# Substitutions in a minibinder against a putative inner membrane or exported protein from Gammaproteobacteria

Target sequence: MSMTADKLAGLLESKGMTIFTRVKHSDSAKKVGVELRPTELIIFGNPKVGSPLMACNQSVAIDLPQKALIMEDDQGEVWLVYNSPSYLAARHHIEGCDKVLSKVEGALANFAKGATQ

Starting binder sequence: HLTKEEREEREFRRKVRRARRAALDLYKANGKELPEVLVFQFEVGGKKYALTINPTEDDVDDDDN

Modelled complex:
């Protein structure tokens, strides 16, 4: 089991984020007889972060709360993956919310850095 | 015969190249921008490393297509 997922969850909680759920995809896959390398999705959020994004364009709500994927590759090495704010902005045609997007980008990068040190 | 430092340097370079190749393959599948930020975590010689690959990063080694 990846320590990275537990470190991220602890970091998120320590900074006031809510962990809505931890989706252990590889455990679920095992229950139906599908072999899947360790794969966990942490779904987390805070209205102070998500609400300003939805104010920029309501449709971004389909991609919220934020989530981070922690997975092992075929060499056993760990990846932490999250949707970039620039991708969300492009997908939802968000213009003029650069400060909000920059704050979200910085926060996600800091969480990722802290969890992968 | 390689020294310990030479073996570790080769392992480090190999792991970075593999990670960048994996990100490049994802990038090509999704056009010119990565939709995700990827952080690859690995160890060489007992020392931990993390490599961040984000949507705006250029990679000179990706022109074989």
């Amino acid at each position: 089991m990846s320590m990275t997922a537990d470190k991220l969850a602890g970091l998120l909680e320590s900074k006031g984020m809510t962990i809505f759920t931890r989706v252990k995809h590889s455990d679920s896959a095992k229950k139906v007889g599908v072999e899947l390398r360790p794969t966990e999705l942490i779904i987390f959020g805070n209205p102070k972060v998500g609400s300003p994004l939805m104010a920029c364009n309501q449709s971004v709500a389909i991609d919220l709360p934020q989530k981070a994927l922690i997975m092992e590759d075929d060499q056993g090495e760990v990846w932490l993956v999250y949707n970039s704010p620039s991708y969300l902005a492009a997908r939802h045609h968000i213009e003029g919310c650069d400060k909000v997007l920059s704050k979200v980008e910085g926060a996600l990068a800091n969480f990722a850095k802290g969890a992968t040190q | 015969h390689l020294t310990k430092e030479e073996r570790e340097e080769r392992e480090f370079r190999r792991k970075v190249r593999r990670a960048r190749r994996a990100a490049l393959d994802l990038y090509k599948a999704n056009g010119k921008e990565l939709p995700e930020v990827l952080v690859f975590q690995f160890e060489v010689g007992g020392k931990k490393y993390a490599l961040t690959i984000n949507p705006t990063e250029d990679d000179v080694d990706d022109d074989d297509n």

All structures and outcomes described here were predicted computationally, and none was measured.

## R18N and A22V

In the binder's first helix, Arg18 formed a salt bridge with target Asp74 and contacted target Gln75, while Ala22 grazed target Trp79. Together, R18N and A22V appeared to impair predicted binding, so the starting design remained the incumbent, the best design so far. Asn18 hydrogen-bonded to target Asp73, Val22 rested against target Trp79, and binder Arg21 took over the Asp74 bridge. A short, neutral amide may have suited this acidic patch less well than arginine.

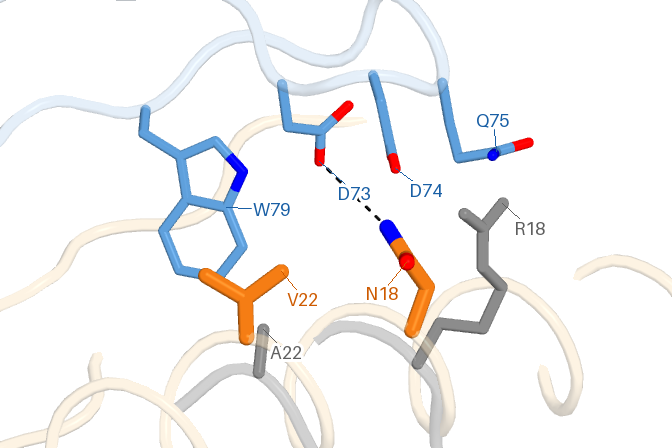
R18N and A22V near target Asp73, Asp74, Gln75 and Trp79, with old side chains gray, new ones orange and target residues blue. Each close-up shows one of several predicted models, with close polar atoms joined by dashes; the text counts only contacts that most of the models share.

## V37W and P55Q

Val37, in the binder's first strand, paired through its backbone with target Tyr82 and contacted that residue and Ser84. Binder loop residue Pro55 also touched Ser84. By the model's reckoning, this variant was a far weaker binder than the incumbent. It could not be placed reliably, perhaps because tryptophan crowded the paired strands or the loop needed proline's rigidity.

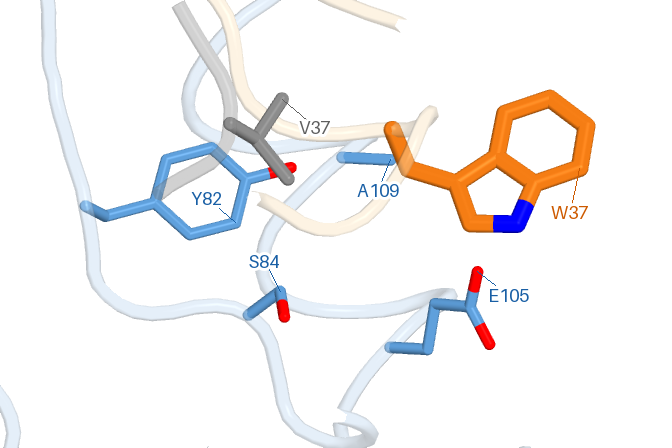
V37W laid onto the earlier design's pose, with target Tyr82, Ser84, Glu105 and Ala109.

## P35A and Q41E

Binder loop residue Pro35 made a backbone hydrogen bond with target Ser84 and touched target Tyr87. Gln41, in the first strand, hydrogen-bonded to target Thr4 and the backbones of Val78 and Thr116. With P35A and Q41E, the predicted association seemed to hold, and the incumbent stayed. Only the Thr116 hydrogen bond disappeared, consistent with glutamate lacking a side-chain donor.

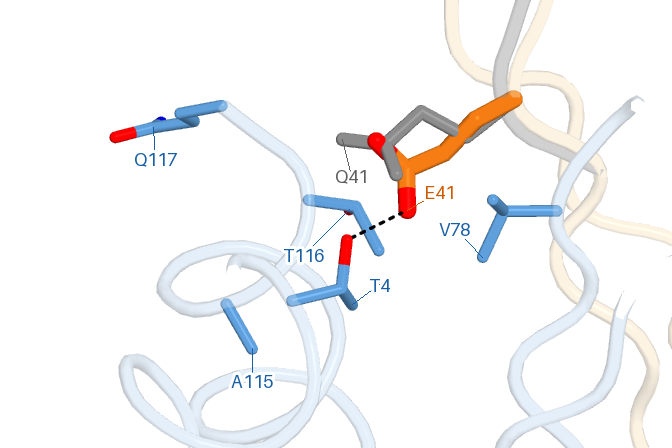
Q41E with target Thr4, Val78, Ala115, Thr116 and Gln117.

## F40L and F42N

In the binder's first strand, Phe40 lay against target Glu77 and Trp79, while Phe42 only brushed Glu77. The F40L/F42N form was predicted to grip the target far less tightly. No dependable complex emerged. Removing both rings may have weakened the interface and the binder's own packing.

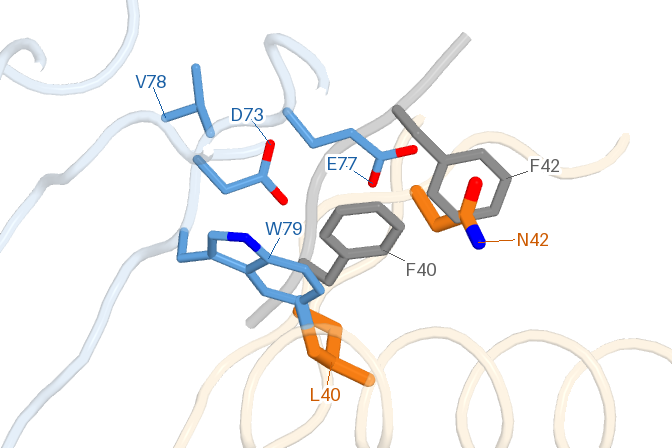
F40L and F42N with target Asp73, Glu77, Val78 and Trp79.

## R18K and F40L

These substitutions replaced binder Arg18, bridged to target Asp74, and binder Phe40, beside target Trp79. Introduced into the incumbent, they gave a severely compromised predicted affinity. The binding mode was again unresolved. The recurrence of F40L suggested that leucine replaced the aromatic ring poorly, although lysine could have contributed.

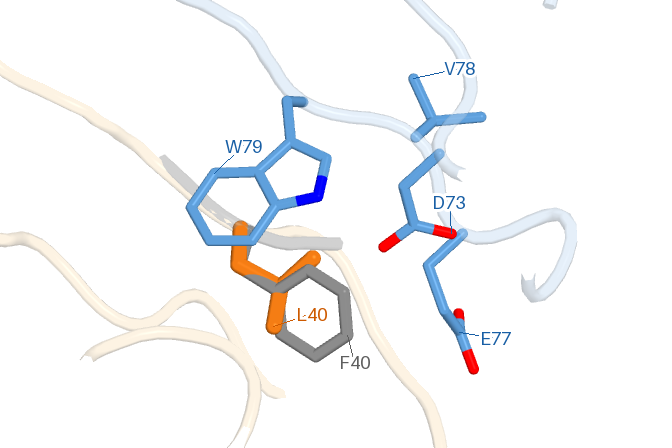
F40L with target Asp73, Glu77, Val78 and Trp79.

## P35Q and A50S

Binder Pro35 adjoined target Ser84 and Tyr87, and Ala50, in the second strand, skimmed target Thr116. Given P35Q and A50S, predicted binding stayed level, and neither was retained. Gln35 preserved proline's contacts, while Ser50 lightly touched target Thr116 and Gln117. Position 35 probably tolerated change because its hydrogen bond used the backbone.

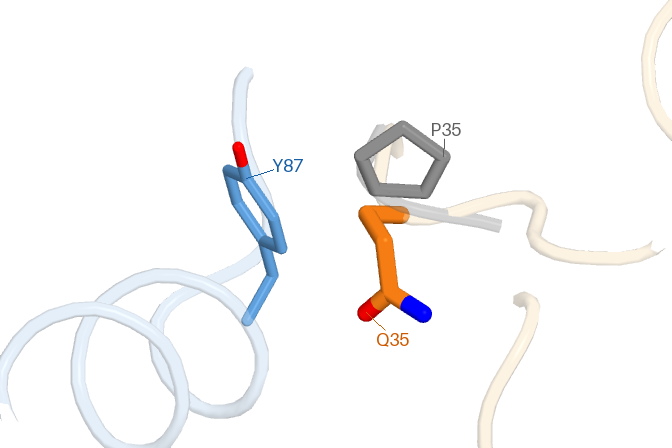
P35Q beside target Tyr87.

## V39A and F40M

Binder Val39 paired through its backbone with target Leu80 and contacted both Leu80 and Thr116. Its neighbor Phe40 faced target Glu77 and Trp79. V39A with F40M appeared to impair predicted binding greatly. The model found no convincing arrangement, plausibly because nonpolar packing diminished on both faces of the strand.

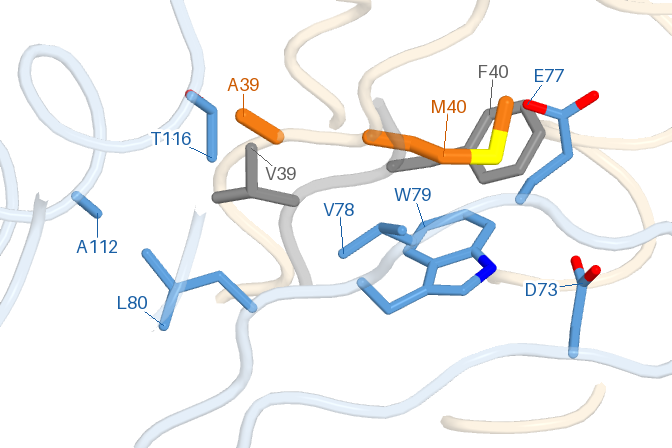
V39A and F40M with target Asp73, Glu77, Val78, Trp79, Leu80, Ala112 and Thr116.

## R18K and V39A

Binder Arg18 engaged target Asp74 and Gln75, and binder Val39 met target Leu80 and Thr116. The model judged this variant a much weaker binder than the incumbent. Its position on the target was uncertain. Alanine may have left a gap and favored a strand less than valine, but R18K had also appeared in an unfavorable pair.

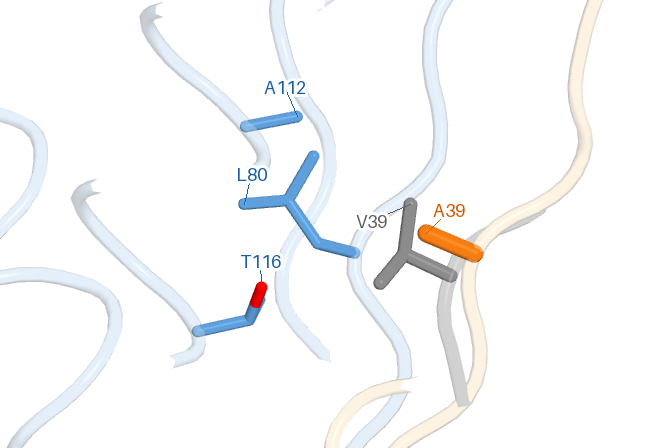
V39A laid onto the earlier design's pose, with target Leu80, Ala112 and Thr116.

## V39T and F40Y

Binder Val39 and Phe40 presented nonpolar surfaces to target Leu80 and Trp79, respectively. With V39T and F40Y, the modelled association deteriorated sharply. No trustworthy placement was obtained. Each substitution roughly preserved shape but introduced a hydroxyl, which may have been costly to bury.

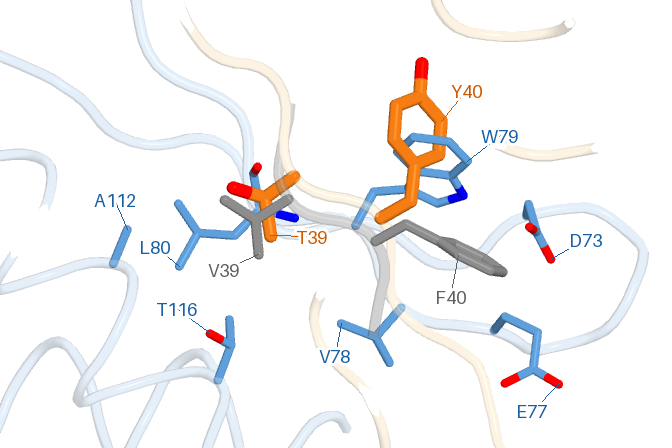
V39T and F40Y laid onto the earlier design's pose, with target Asp73, Glu77, Val78, Trp79, Leu80, Ala112 and Thr116.

## L34Q and A50W

Binder loop residue Leu34 made glancing contact with target Ser84, as binder Ala50 did with target Thr116. The L34Q/A50W form was expected to grip far less tightly. The complex was poorly defined. Tryptophan may have been too large beside the target's terminal helix, or Leu34 may have supported the binder's fold.

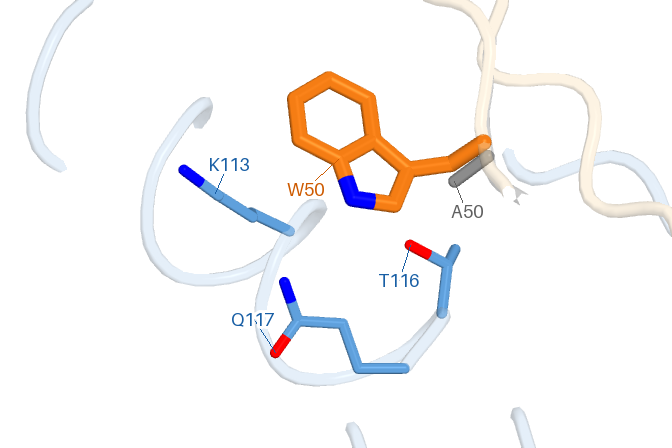
A50W with target Lys113, Thr116 and Gln117.

## R18M and V39F

Binder Arg18 supplied a positive charge to target Asp74, and binder Val39 sat against target Leu80 and Thr116. Introducing R18M and V39F heavily compromised the computed affinity. The partners adopted no reliable orientation. Methionine could not form the salt bridge, and phenylalanine may have overfilled valine's space.

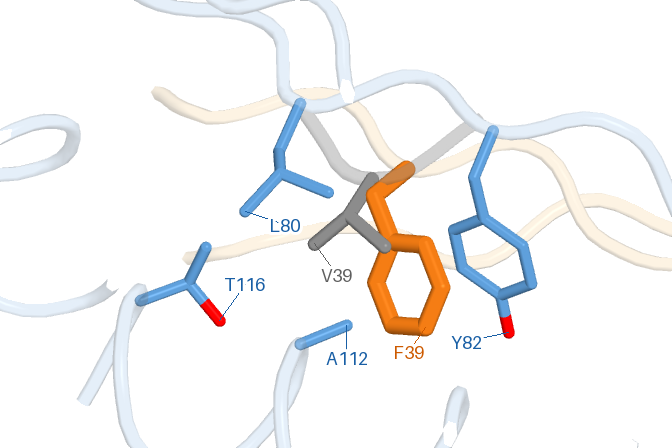
V39F laid onto the earlier design's pose, with target Leu80, Tyr82, Ala112 and Thr116.

## E36Y and A50S

Glu36, in the binder's first strand, contacted target Val81 and Tyr82, while binder Ala50 grazed target Thr116. Given E36Y and A50S, predicted binding rose, and this variant became the incumbent. Tyr36 lay against target Val81, and Ser50 still only brushed Thr116. Because A50S had belonged to a neutral pair, tyrosine was the likelier contributor, perhaps covering the nonpolar valine better than a charged side chain.

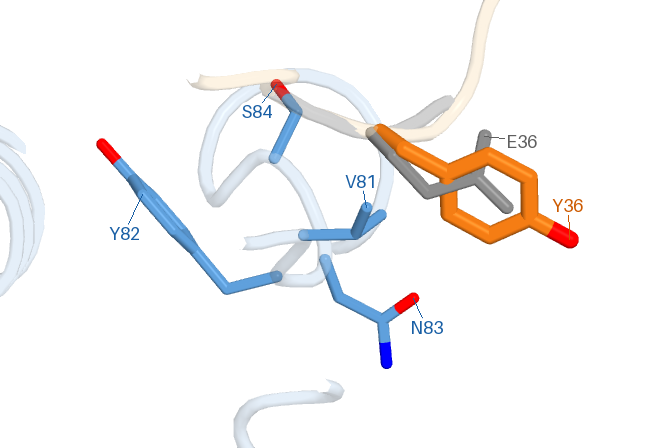
E36Y with target Val81, Tyr82, Asn83 and Ser84.

## E33D and F40M

In the new incumbent, loop residue Glu33 touched target Tyr87, and Phe40 contacted target Glu77 and Trp79. E33D with F40M appeared to impair predicted binding. The shorter Asp33 had no persistent target contact, whereas Met40 kept both partners. Lost reach, a poorer fit of flexible methionine, or both could have been responsible.

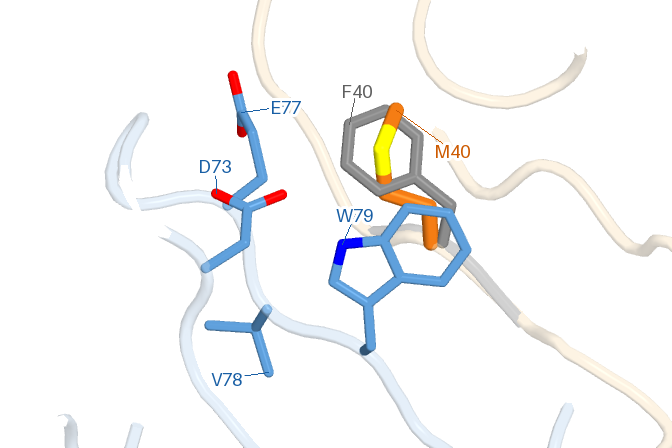
F40M with target Asp73, Glu77, Val78 and Trp79.

## V37K and Q41M

Binder Val37 and Gln41 paired through their backbones with target Tyr82 and Val78, and Gln41 also hydrogen-bonded to target Thr4 and Thr116. By the model's reckoning, this variant bound about as well as the incumbent, which was kept. Both backbone pairings survived. Lys37 added a salt bridge with target Glu105, and Met41 exchanged side-chain hydrogen bonds for broader packing that included target Met3, Trp79 and Leu80. Gains and losses may have balanced.

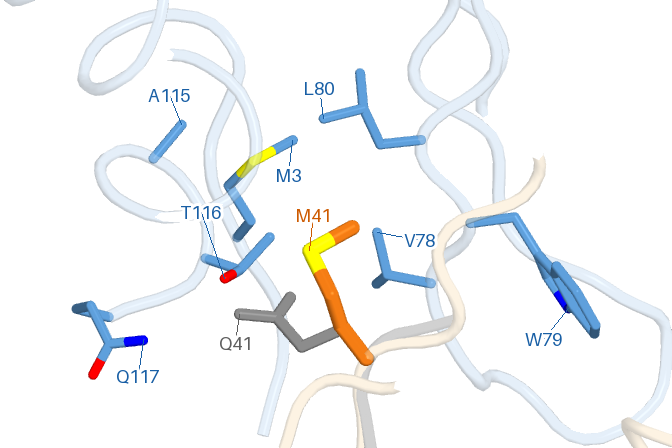
Q41M with target Met3, Val78, Trp79, Leu80, Ala115, Thr116 and Gln117.

## A19K and F42L

Ala19, in the binder's first helix, abutted target Trp79, and binder Phe42 skimmed target Glu77. With A19K and F42L, the predicted association deteriorated markedly. Lys19 bridged to Glu77 instead of contacting Trp79, and Leu42 made no steady contact. Binder Arg18 lost target Asp73, Asp74 and Gln75, suggesting that the longer lysine had displaced the helix, although F42L could also have mattered.

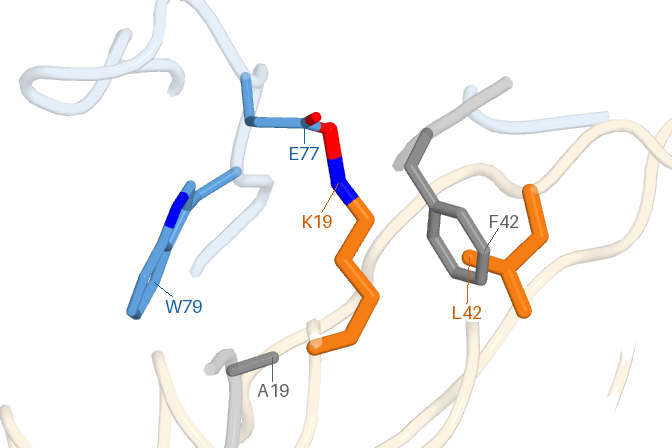
A19K and F42L with target Glu77 and Trp79.

## A22I and P35Q

Binder Ala22 now rested against target Trp79, and binder Pro35 engaged target Ser84 and Tyr87. The A22I/P35Q form was predicted to grip more tightly and became the incumbent. Both positions kept their partners, while binder Val39 gained packing with target Leu80 and binder Ser50 hydrogen-bonded to target Thr116. P35Q had earlier been part of a neutral pair, so fuller coverage of Trp79 by isoleucine was a plausible cause. If so, the earlier decline with A22V may have reflected its partner, R18N.

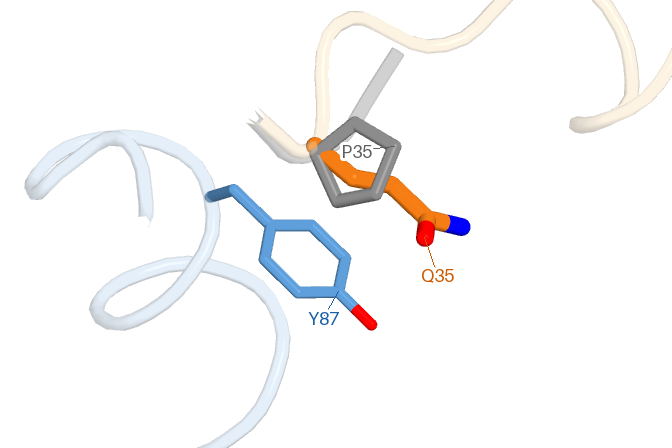
P35Q beside target Tyr87.

## A19F and F40Y

Binder Ala19 and Phe40 both contacted target Trp79, and Phe40 also touched target Glu77. Introduced together, A19F and F40Y gave a greatly compromised predicted affinity. Both rings met Trp79, and Tyr40 hydrogen-bonded to Glu77, but binder Glu33 lost target Tyr87 and binder Ser50 lost its hydrogen bond to target Thr116. Added bulk around Trp79 may have shifted the binder.

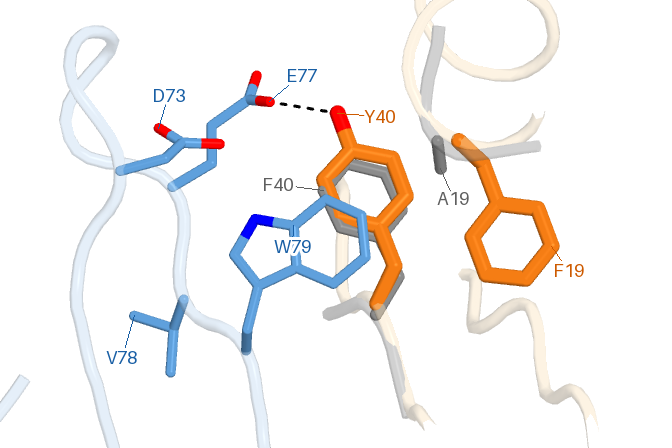
F40Y and A19F with target Asp73, Glu77, Val78 and Trp79.

## L34P and V60E

Binder Leu34 lightly touched target Ser84 and Tyr87, while Val60, in the second helix, had no stable target contact. Given L34P and V60E, predicted binding dropped. Pro34 grazed only Tyr87, and Glu60 stayed unengaged. Binder Gln35 gained a hydrogen bond to target Asn83, but binder Val39 and Ser50 lost packing with target Leu80 and Thr116, respectively. The effect was probably indirect, perhaps through loop shape.

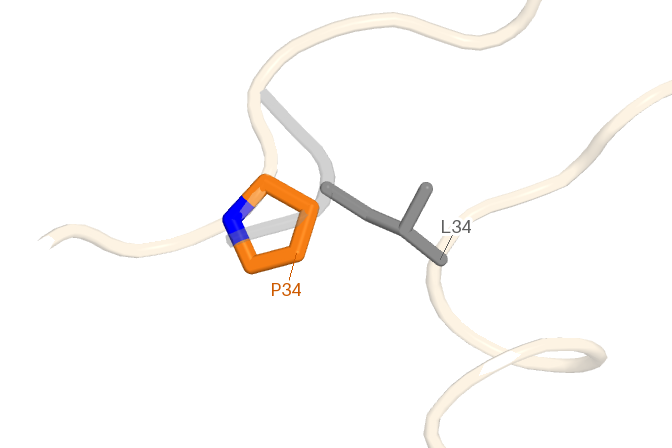
L34P, with no target residue close enough to be drawn.

## E33D and I53M

Binder Glu33 contacted target Tyr87, and Ile53, in the second strand, contacted target Trp79. E33D with I53M appeared to impair predicted binding. Met53 still met Trp79, but Asp33 scarcely reached Tyr87, and binder Ser50 lost its hold on target Thr116. Both E33D variants had declined, which pointed to the shortened side chain without isolating it.

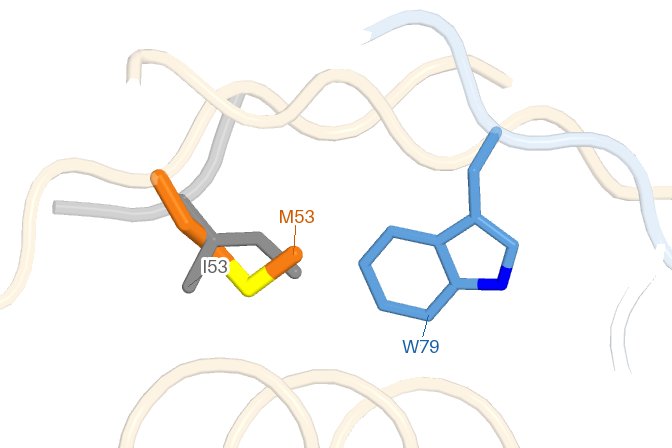
I53M beside target Trp79.

## Final design and target preferences

The best design carried A22I, P35Q, E36Y and A50S. It had a confidently modelled interface and was predicted to bind far better than the start.

Final binder sequence: HLTKEEREEREFRRKVRRARRIALDLYKANGKELQYVLVFQFEVGGKKYSLTINPTEDDVDDDDN

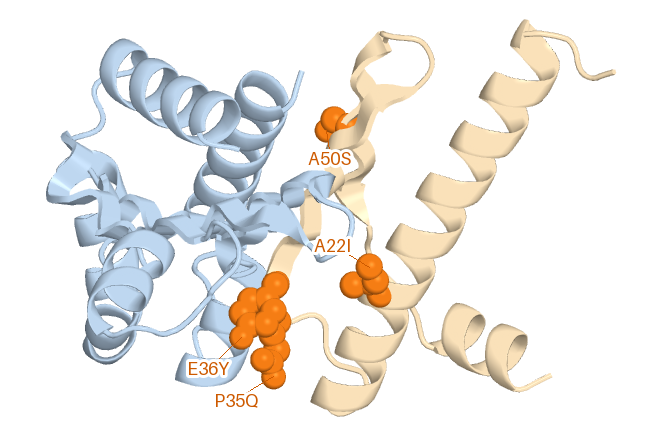
The final complex, with the target pale blue, the binder pale orange and side chains that differ from the start as orange spheres.

The predictions favored a binder strand paired with target Val78, Leu80 and Tyr82, carrying valine at position 39 and phenylalanine at 40. Around target Trp79, they favored nonpolar binder residues: a small Ala19 alongside Ile22, Leu38 and Ile53. The target's acidic Asp73, Asp74 and Glu77 were matched by binder Arg18 and Lys15. The preferred design also placed Tyr36 against target Val81, a small hydrogen-bonding Ser50 at target Thr116, and Glu33 within reach of target Tyr87. Binder position 35 accepted alanine or glutamine, 37 accepted lysine, and 41 accepted glutamate or methionine.

Since substitutions were always paired, individual effects remained inferences. The predictions disfavored variants that replaced binder Arg18, Leu34, Val39, Phe40 or Phe42, shortened Glu33, enlarged Ala19, or put tryptophan at 37 or 50, and new polar contacts did not make up for disturbed packing.